# Nanobody variants against an Chlamydiota 1,4-dihydroxy-2-naphthoyl-CoA hydrolase

The target is 1,4-dihydroxy-2-naphthoyl-CoA hydrolase from Chlamydiota, possibly a single domain of it, and the binder is a nanobody.

Target sequence: MVFFIARNKVRMHDTDMAGLLYFARQFRFAHDALEDFVTSEGYNFDQVFHHEKFVFVIVHCEADYYAHLKVGDELKVLLACEHIGETSFTIVYRIYNQDENLVGTVKTVHVTLDTATRKKMTIPDKLRASLNKYREDSSS

Starting nanobody sequence: QVQLQESGGGLVQPGGSLRLSCAASGDISKFIPMGWYRQSPGKQRELVATIDSKGTPLHVYSVKGRFTISRENAKNAWYLQMNSLKPEDTGVYYCHAQYSPYGSSWGQGTQVTVSS

Predicted complex (target, then binder):
């Protein structure tokens, strides 16, 4: 099984009054990793949304929180594709701190939509190939 | 604190194999995650592979199909089977385990040298 690595850092605007990561910001670190992944595969988000025939949208998200994060913590986000369907795909994110401790996870389900019609469409071949590089169950 | 001890490093020719072992001083059944890292000369320590308490392995792309992480709870140990070794795999290999949300340990390291 193979994963994509993205890096991030907890900043002051990510924290609450207690100085700990505001829970919703964990999804932002996951999304930053998704953007880095898509960019590394040759997409530009402006190009995808405004010039490509498709977009992908999140229809489900979930997170688990194992340890607190605070300002200055360095993050390593391991991104893998859990599932690839005809019109949908599922990404799993494992978030590690500077001590290499797993601090949380995120899962998102995406669907591909035709830009003009906004209807579900088959995952484009280029995107499907990129997702298959990082599929968790690639041993099959 | 859990103590970790690596073994199985050494000198090997390109294309050869080594099996690294990490022995823990305590019960590893609940460690999340356990892993192997390496440090090549002049570089930072990098993740090679991890395995969670459910036995789900993850490997970096550069070792796909060549390295396999596994765990053996009965022996409080986990392993890195390294096949088809290349000179770029040379470095000090460290085991790491997270035994609580805030607690983890590193081993002392074992040298792996791949040279003809």
């Amino acid at each position: 099984m193979v994963f994509f690595i993205a890096r991030n850092k907890v900043r002051m605007h990510d924290t609450d009054m207690a100085g700990l990561l505001y829970f919703a910001r964990q999804f932002r670190f996951a999304h930053d990793a998704l953007e880095d992944f898509v960019t590394s595969e040759g997409y530009n988000f402006d190009q995808v949304f405004h010039h490509e025939k498709f977009v992908f949208v999140i229809v489900h998200c979930e997170a688990d929180y194992y340890a607190h994060l605070k300002v200055g913590d360095e993050l390593k986000v391991l991104l893998a594709c859990e599932h690839i369907g005809e019109t949908s795909f599922t990404i799993v994110y494992r978030i590690y701190n500077q001590d290499e401790n797993l601090v949380g996870t995120v899962k998102t389900v995406h669907v591909t939509l035709d830009t003009a019609t906004r209807k579900k469409m088959t995952i484009p071949d280029k995107l499907r190939a990129s997702l298959n590089k990082y599929r968790e169950d690639s041993s099959s | 604190q859990v103590q970790l001890q690596e073994s199985g490093g050494g000198l090997v020719q390109p294309g050869g194999s080594l099996r690294l072992s990490c022995a823990a001083s305590g019960d590893i059944s609940k460690f999340i995650p356990m892993g192997w890292y390496r440090q090549s000369p002049g570089k930072q320590r990098e993740l090679v592979a991890t395995i969670d308490s459910k036995g789900t392995p993850l490997h970096v792309y550069s070792v796909k199909g060549r390295f396999t992480i596994s765990r053996e709870n009965a022996k409080n140990a986990w392993y890195l089977q390294m096949n088809s070794l290349k000179p770029e795999d040379t470095g000090v290999y460290y085991c790491h385990a997270q035994y609580s949300p805030y607690g983890s340990s590193w081993g002392q390291g074992t040298q792996v040298t791949v040279s003809s």

Every structure and every effect described here is the output of a structural model: a plausible prediction, not a measurement. Residues are numbered sequentially along each chain, not by an antibody scheme.

## The CDR3 tyrosine

The first variant carries one mutation in CDR3, Y102V. It scores below the parent, which is the starting design, and is not carried forward. In the parent, Y102 lies against the target's A67, and its side chain hydrogen-bonds to the backbone of the target's H68. The model does not place V102 with confidence, so no replacement contacts can be read. A likely reason for the drop is that valine is smaller and has no side-chain group able to form that hydrogen bond.

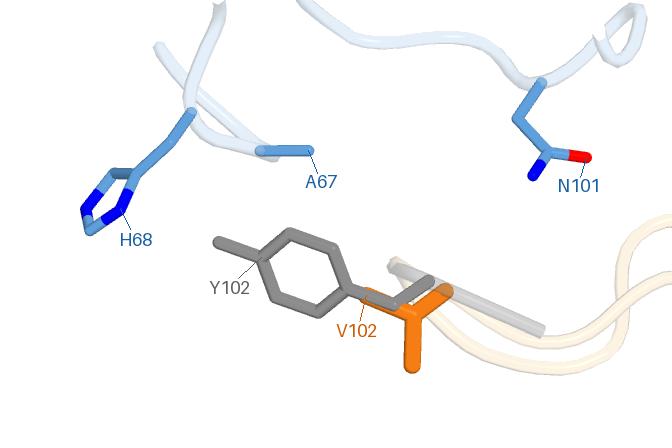
Close-up of Y102V, with the old side chain in gray, the new one in orange and the target's A67, H68 and N101 in blue. In every panel, a dashed line is a polar contact in that particular model; the text follows the consensus of the predictions, so the two can differ.

## CDR2 and CDR3 side by side

The next variant combines H59I in CDR2 with H96K in CDR3. The pair outperforms the parent in silico and becomes the new parent. At position 59, the histidine's backbone is already bonded to the backbone of the target's M1; with isoleucine, the backbone pairs with both M1 and F3. At position 96, the histidine only rests against the target's E100. The lysine keeps that contact and adds side-chain hydrogen bonds to N101 and to the backbone of D99 and E100. A positive charge plausibly suits this acidic stretch. Elsewhere, the binder's P33 loses its contact with the target's Y96. Because the mutations arrive together, the gain cannot yet be divided between them.

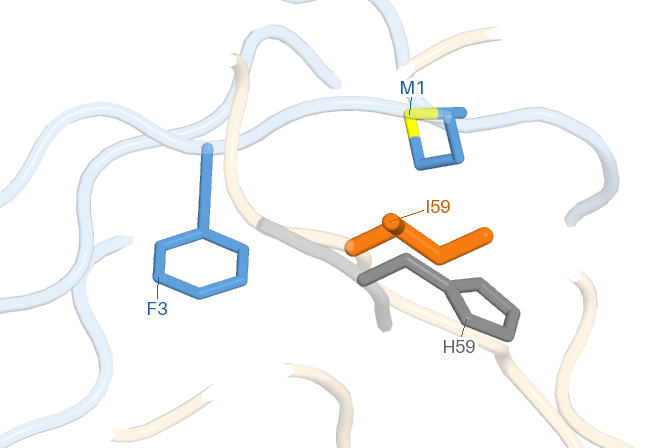
Close-up of H59I, with the target's M1 and F3.

L58Y in CDR2 is then paired with Y102V in CDR3. This variant is disfavored by the calculation, and the parent stays in place. Y58 touches the same target residues as L58 did: M1, F3 and R94. V102, by contrast, merely grazes the target's N101, and the tyrosine's contacts with A67 and H68 are gone. That loss may account for the result, in keeping with Y102V on its own, but this pair does not reveal what Y58 contributes.

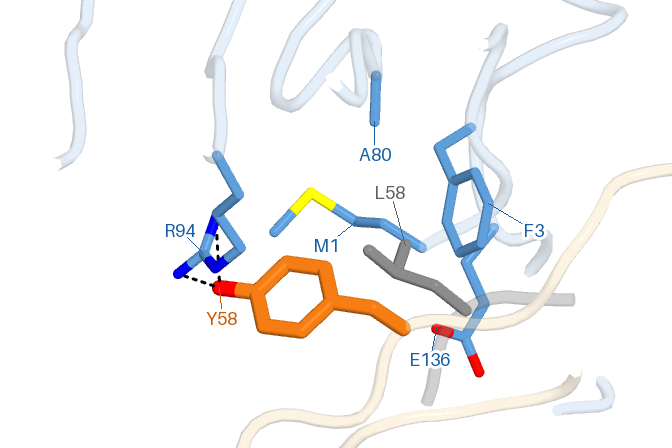
Close-up of L58Y in the variant that also carries Y102V, with the target's M1, F3, A80, R94 and E136.

Another pair lies wholly within CDR3: K96L and Y102T. Predicted affinity decreases by a large margin, and the parent is kept. Neither new side chain is confidently placed. What the parent has at stake is clear, though: the hydrogen bonds of K96 to the D99–N101 stretch of the target, and the contacts of Y102 with A67 and H68. Leucine has neither a charge nor a hydrogen-bonding group to offer the acidic stretch, which probably contributes, but the two mutations cannot be separated.

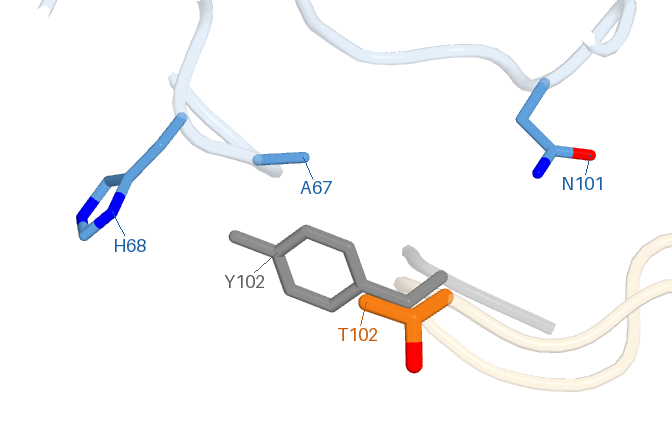
Close-up of Y102T, the variant laid onto the earlier design's pose, with the target's A67, H68 and N101.

## The middle of CDR2

T56S and L58T make both neighboring CDR2 positions small and polar. The variant falls far below the parent, which is retained. In the parent, T56 has only marginal contact with the target's R94 and E136, while L58 sits against M1, F3 and R94. The model gives no dependable position for either replacement. Threonine offers less nonpolar surface than leucine to M1 and F3, a plausible cause of the fall, though the share due to S56 is unknown.

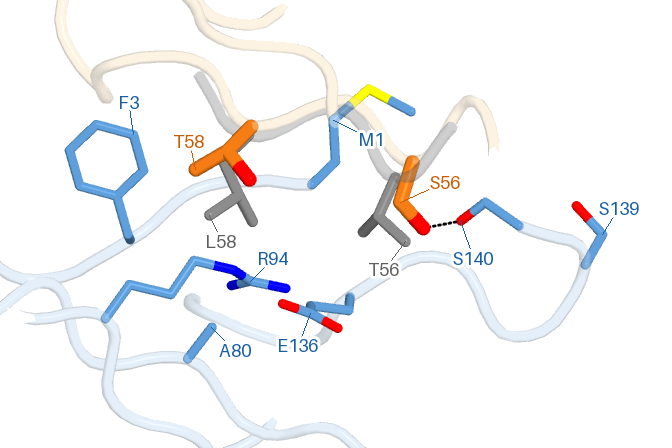
Close-up of L58T and T56S, with the target's M1, F3, A80, R94, E136, S139 and S140.

Larger side chains enter the same two positions with T56K and L58Y. Again the variant underperforms strongly in silico, leaving the parent unchanged. The starting contacts are those just described, slight at T56 and broader at L58, and neither new residue is placed reliably. The contacts therefore do not explain the result, and the pair alone cannot say which mutation is responsible.

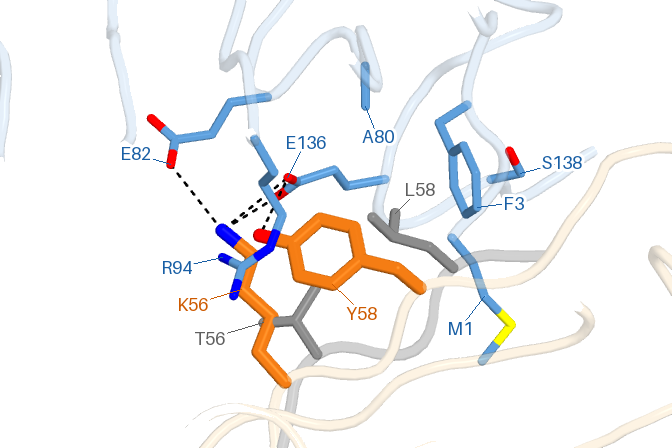
Close-up of L58Y and T56K, with the target's M1, F3, A80, E82, R94, E136 and S138.

L58Y is also modelled by itself. The calculation disfavors it heavily, so L58 remains in the parent. The poor result of the previous pair thus does not require any harm from K56. Here too the tyrosine has no trustworthy placement, and the contacts give no cause. The same mutation alongside Y102V, made on this same parent, lost by a smaller margin and kept its contacts with M1, F3 and R94. The predicted effect of Y58 therefore appears to depend on the rest of the binder.

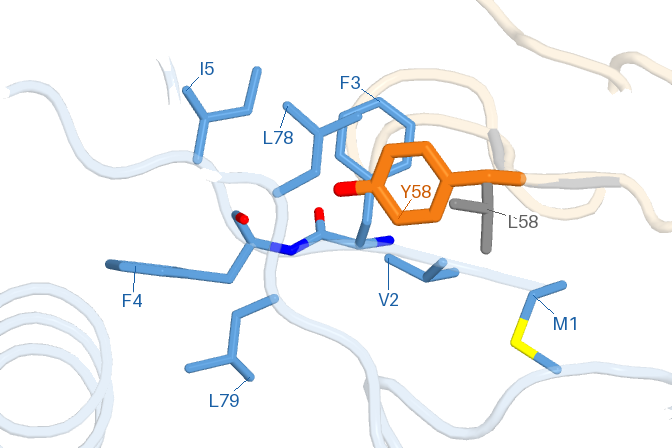
Close-up of L58Y, the variant laid onto the earlier design's pose, with the target's M1, V2, F3, F4, I5, L78 and L79.

## The CDR3 lysine

K96R exchanges one positively charged CDR3 side chain for another. Even so, the variant scores far below the parent, and K96 stays. The lysine's hydrogen bonds to N101 and to the backbone of D99 and E100 have no confident counterpart in the arginine model. Since the charge is conserved, charge alone does not seem to be enough here; the arginine's bulkier end group may fit less well.

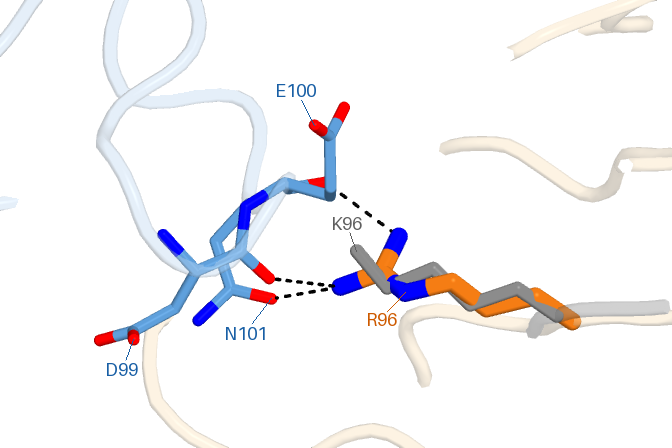
Close-up of K96R, with the target's D99, E100 and N101.

K96H restores the histidine of the starting design at this one position. The predicted affinity decreases, and the lysine is kept. H96 still lies against the target's E100 but makes none of the lysine's hydrogen bonds to D99, E100 or N101. This comparison isolates position 96: with I59 present in both designs, lysine is preferred to histidine, and the lost hydrogen bonds are the likely reason.

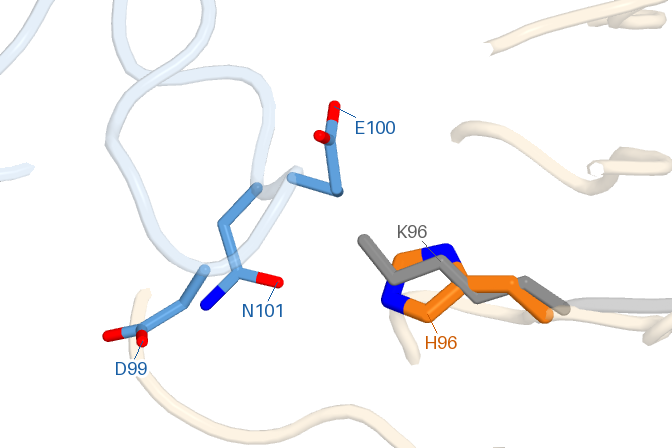
Close-up of K96H, with the target's D99, E100 and N101.

## An acidic side chain, CDR1, and position 58

D52E lengthens an acidic side chain in CDR2 without changing its charge. It is favored by the calculation, and E52 enters the new parent. D52 already forms a salt bridge with the target's R94. E52 maintains it and also rests against the same arginine. The longer side chain probably allows this broader contact while still matching the arginine's positive charge.

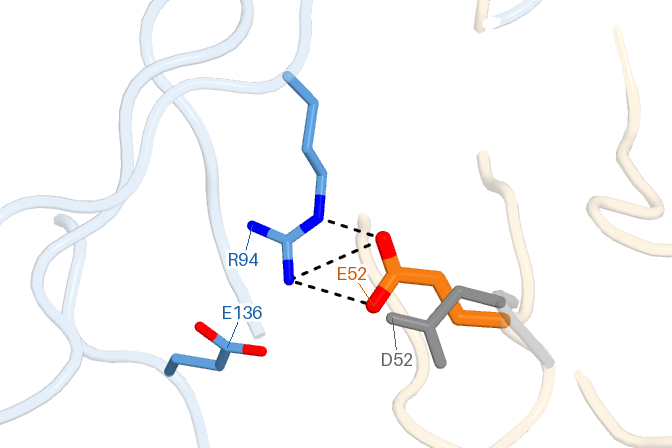
Close-up of D52E, with the target's R94 and E136.

In CDR1, P33V replaces one nonpolar residue with another. The variant scores above its parent and takes its place. Before the mutation, P33 lies against the target's L102, and V33 does the same afterward. A nonpolar side chain suits a leucine, but that holds for both residues, so the listed contacts do not explain the improvement.

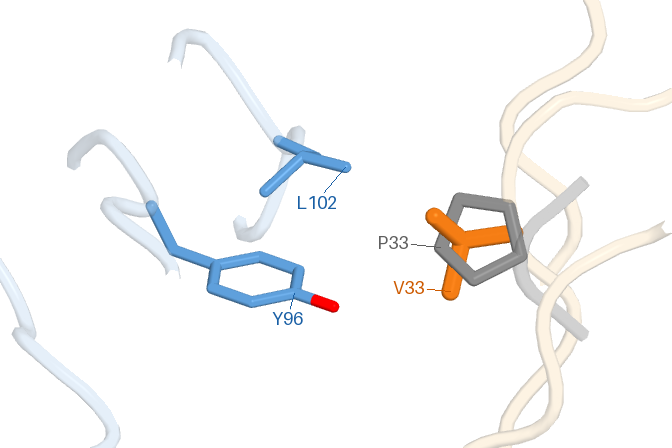
Close-up of P33V, with the target's Y96 and L102.

L58R puts a positive charge in the middle of CDR2. The result is a steep drop in predicted affinity, and L58 is retained. The arginine still reaches M1, F3 and R94 and even gains a salt bridge with the target's E136. It also brings its charge close to that of the target's R94. Repulsion between the two probably outweighs the new salt bridge, so a gained contact is no guarantee of a better score.

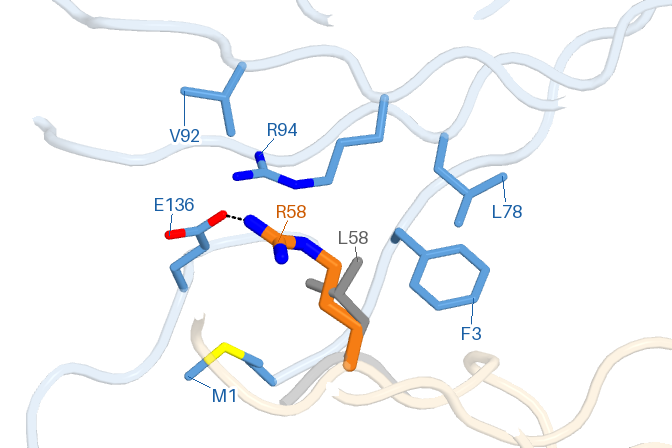
Close-up of L58R, with the target's M1, F3, L78, V92, R94 and E136.

L58Y is next joined by Y102R in CDR3. Together they outperform the parent in silico, and both are carried forward. Y58 keeps the leucine's contacts with M1, F3 and R94, reaches A80 as well, and hydrogen-bonds to R94. R102 hardly meets the target, with only marginal contact at H68 and N101, so the tyrosine's earlier contacts are given up. Elsewhere, I59 now touches V2, and K64 hydrogen-bonds to the backbone of N132 and K133, while E52 no longer rests against R94. The gains around CDR2 may outweigh the losses in CDR3. Still, neither mutation is tested singly in this parent, which also differs at positions 33 and 52 from the one in which Y58 alone fared badly.

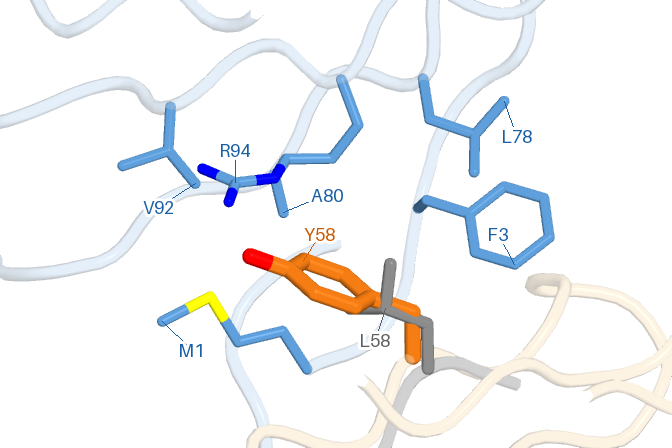
Close-up of L58Y in the variant that also carries Y102R, with the target's M1, F3, L78, A80, V92 and R94.

## The polar residues of CDR3

Q98S shortens a polar CDR3 side chain. The variant ranks far below the parent, and Q98 is kept. The glutamine lies against the target's N101 and L102, and its side chain hydrogen-bonds to the backbone of L102. No reliable placement is obtained for S98. Serine is also polar but shorter, so insufficient reach is a reasonable inference.

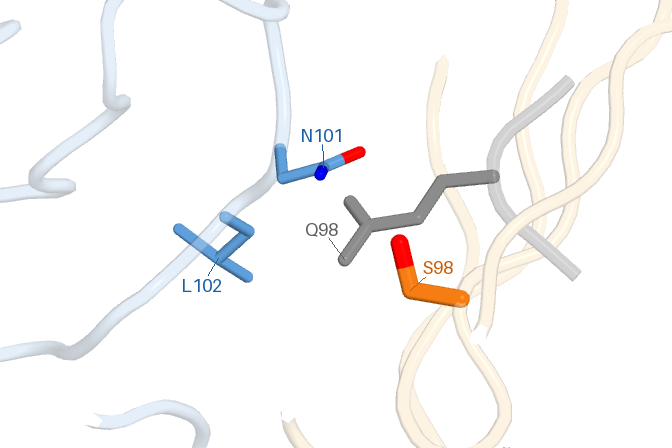
Close-up of Q98S, with the target's N101 and L102.

Y58S in CDR2 is combined with S104R in CDR3. This variant scores below the parent, which stays unchanged. S58 still touches M1 and F3 but loses A80 and R94, including the hydrogen bond to R94. R104 exchanges the serine's hydrogen bond to N101 for contact with D99 and N101 and a salt bridge with D99. K64 also loses its hydrogen bond to the backbone of N132. The smaller side chain at position 58 may cost more than the new salt bridge returns, although the pair does not isolate either effect.

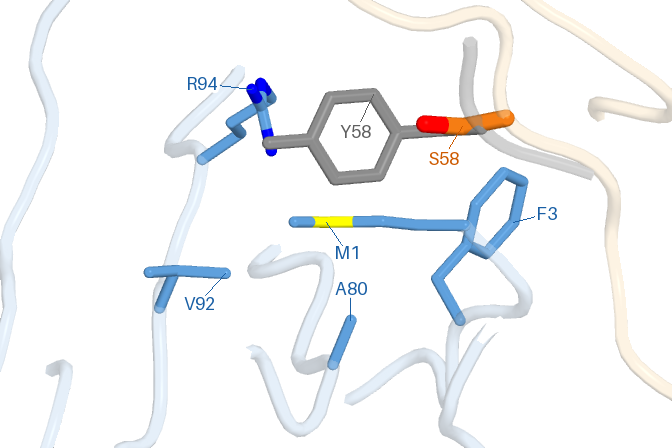
Close-up of Y58S in the variant that also carries S104R, with the target's M1, F3, A80, V92 and R94.

## The best design and what the target wants

The best design overall is the one that takes up L58Y with Y102R. It differs from the starting design by P33V, D52E, L58Y, H59I, H96K and Y102R, and its predicted affinity is far higher.

Best nanobody sequence: QVQLQESGGGLVQPGGSLRLSCAASGDISKFIVMGWYRQSPGKQRELVATIESKGTPYIVYSVKGRFTISRENAKNAWYLQMNSLKPEDTGVYYCKAQYSPRGSSWGQGTQVTVSS

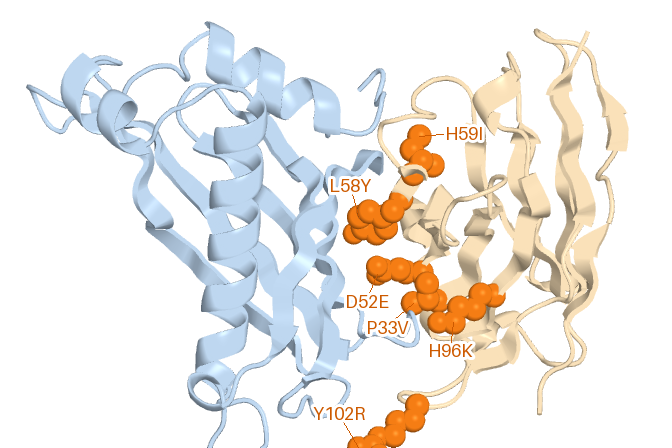
The whole final complex, with the target in pale blue, the binder in pale orange and the side chains that differ from the start shown as orange spheres.

The predictions favor a binder that grips two regions of this target. The first is the strand surface around M1, F3, A80 and R94, met by CDR2. Position 52 calls for an acidic side chain opposite R94, with glutamate preferred to aspartate. Position 58 needs substantial contact surface: leucine serves in the earlier parents, and tyrosine does well alongside R102. Threonine and serine there appear only in losing pairs, and arginine, tested alone, is strongly disfavored beside R94. Isoleucine at 59 accompanies a gain but is never isolated, and position 56 is never tested alone.

The second region is the loop from D99 to L102, met mainly by CDR3. Position 96 favors lysine, whose hydrogen bonds neither histidine nor arginine reproduces in the models. Position 98 favors glutamine over the shorter serine. S104 bonds to N101, but its only replacement comes with a second mutation. In CDR1, valine is preferred to proline at 33, for reasons the contacts leave open.

Position 102 needs more caution. Valine is disfavored when it replaces the starting tyrosine alone, yet arginine is accepted together with Y58 despite its scant contact. Framework residues, including Y37, L47, V60, Y61, K64 and W106, complete the modelled interface; none is mutated here, so their importance is inferred from contacts only.

The predictions advise against placing positive charge next to R94, shortening side chains that reach the loop, or assuming that like charge means like fit. They also suggest retesting a mutation when its surroundings change, since Y58 fares differently in different company.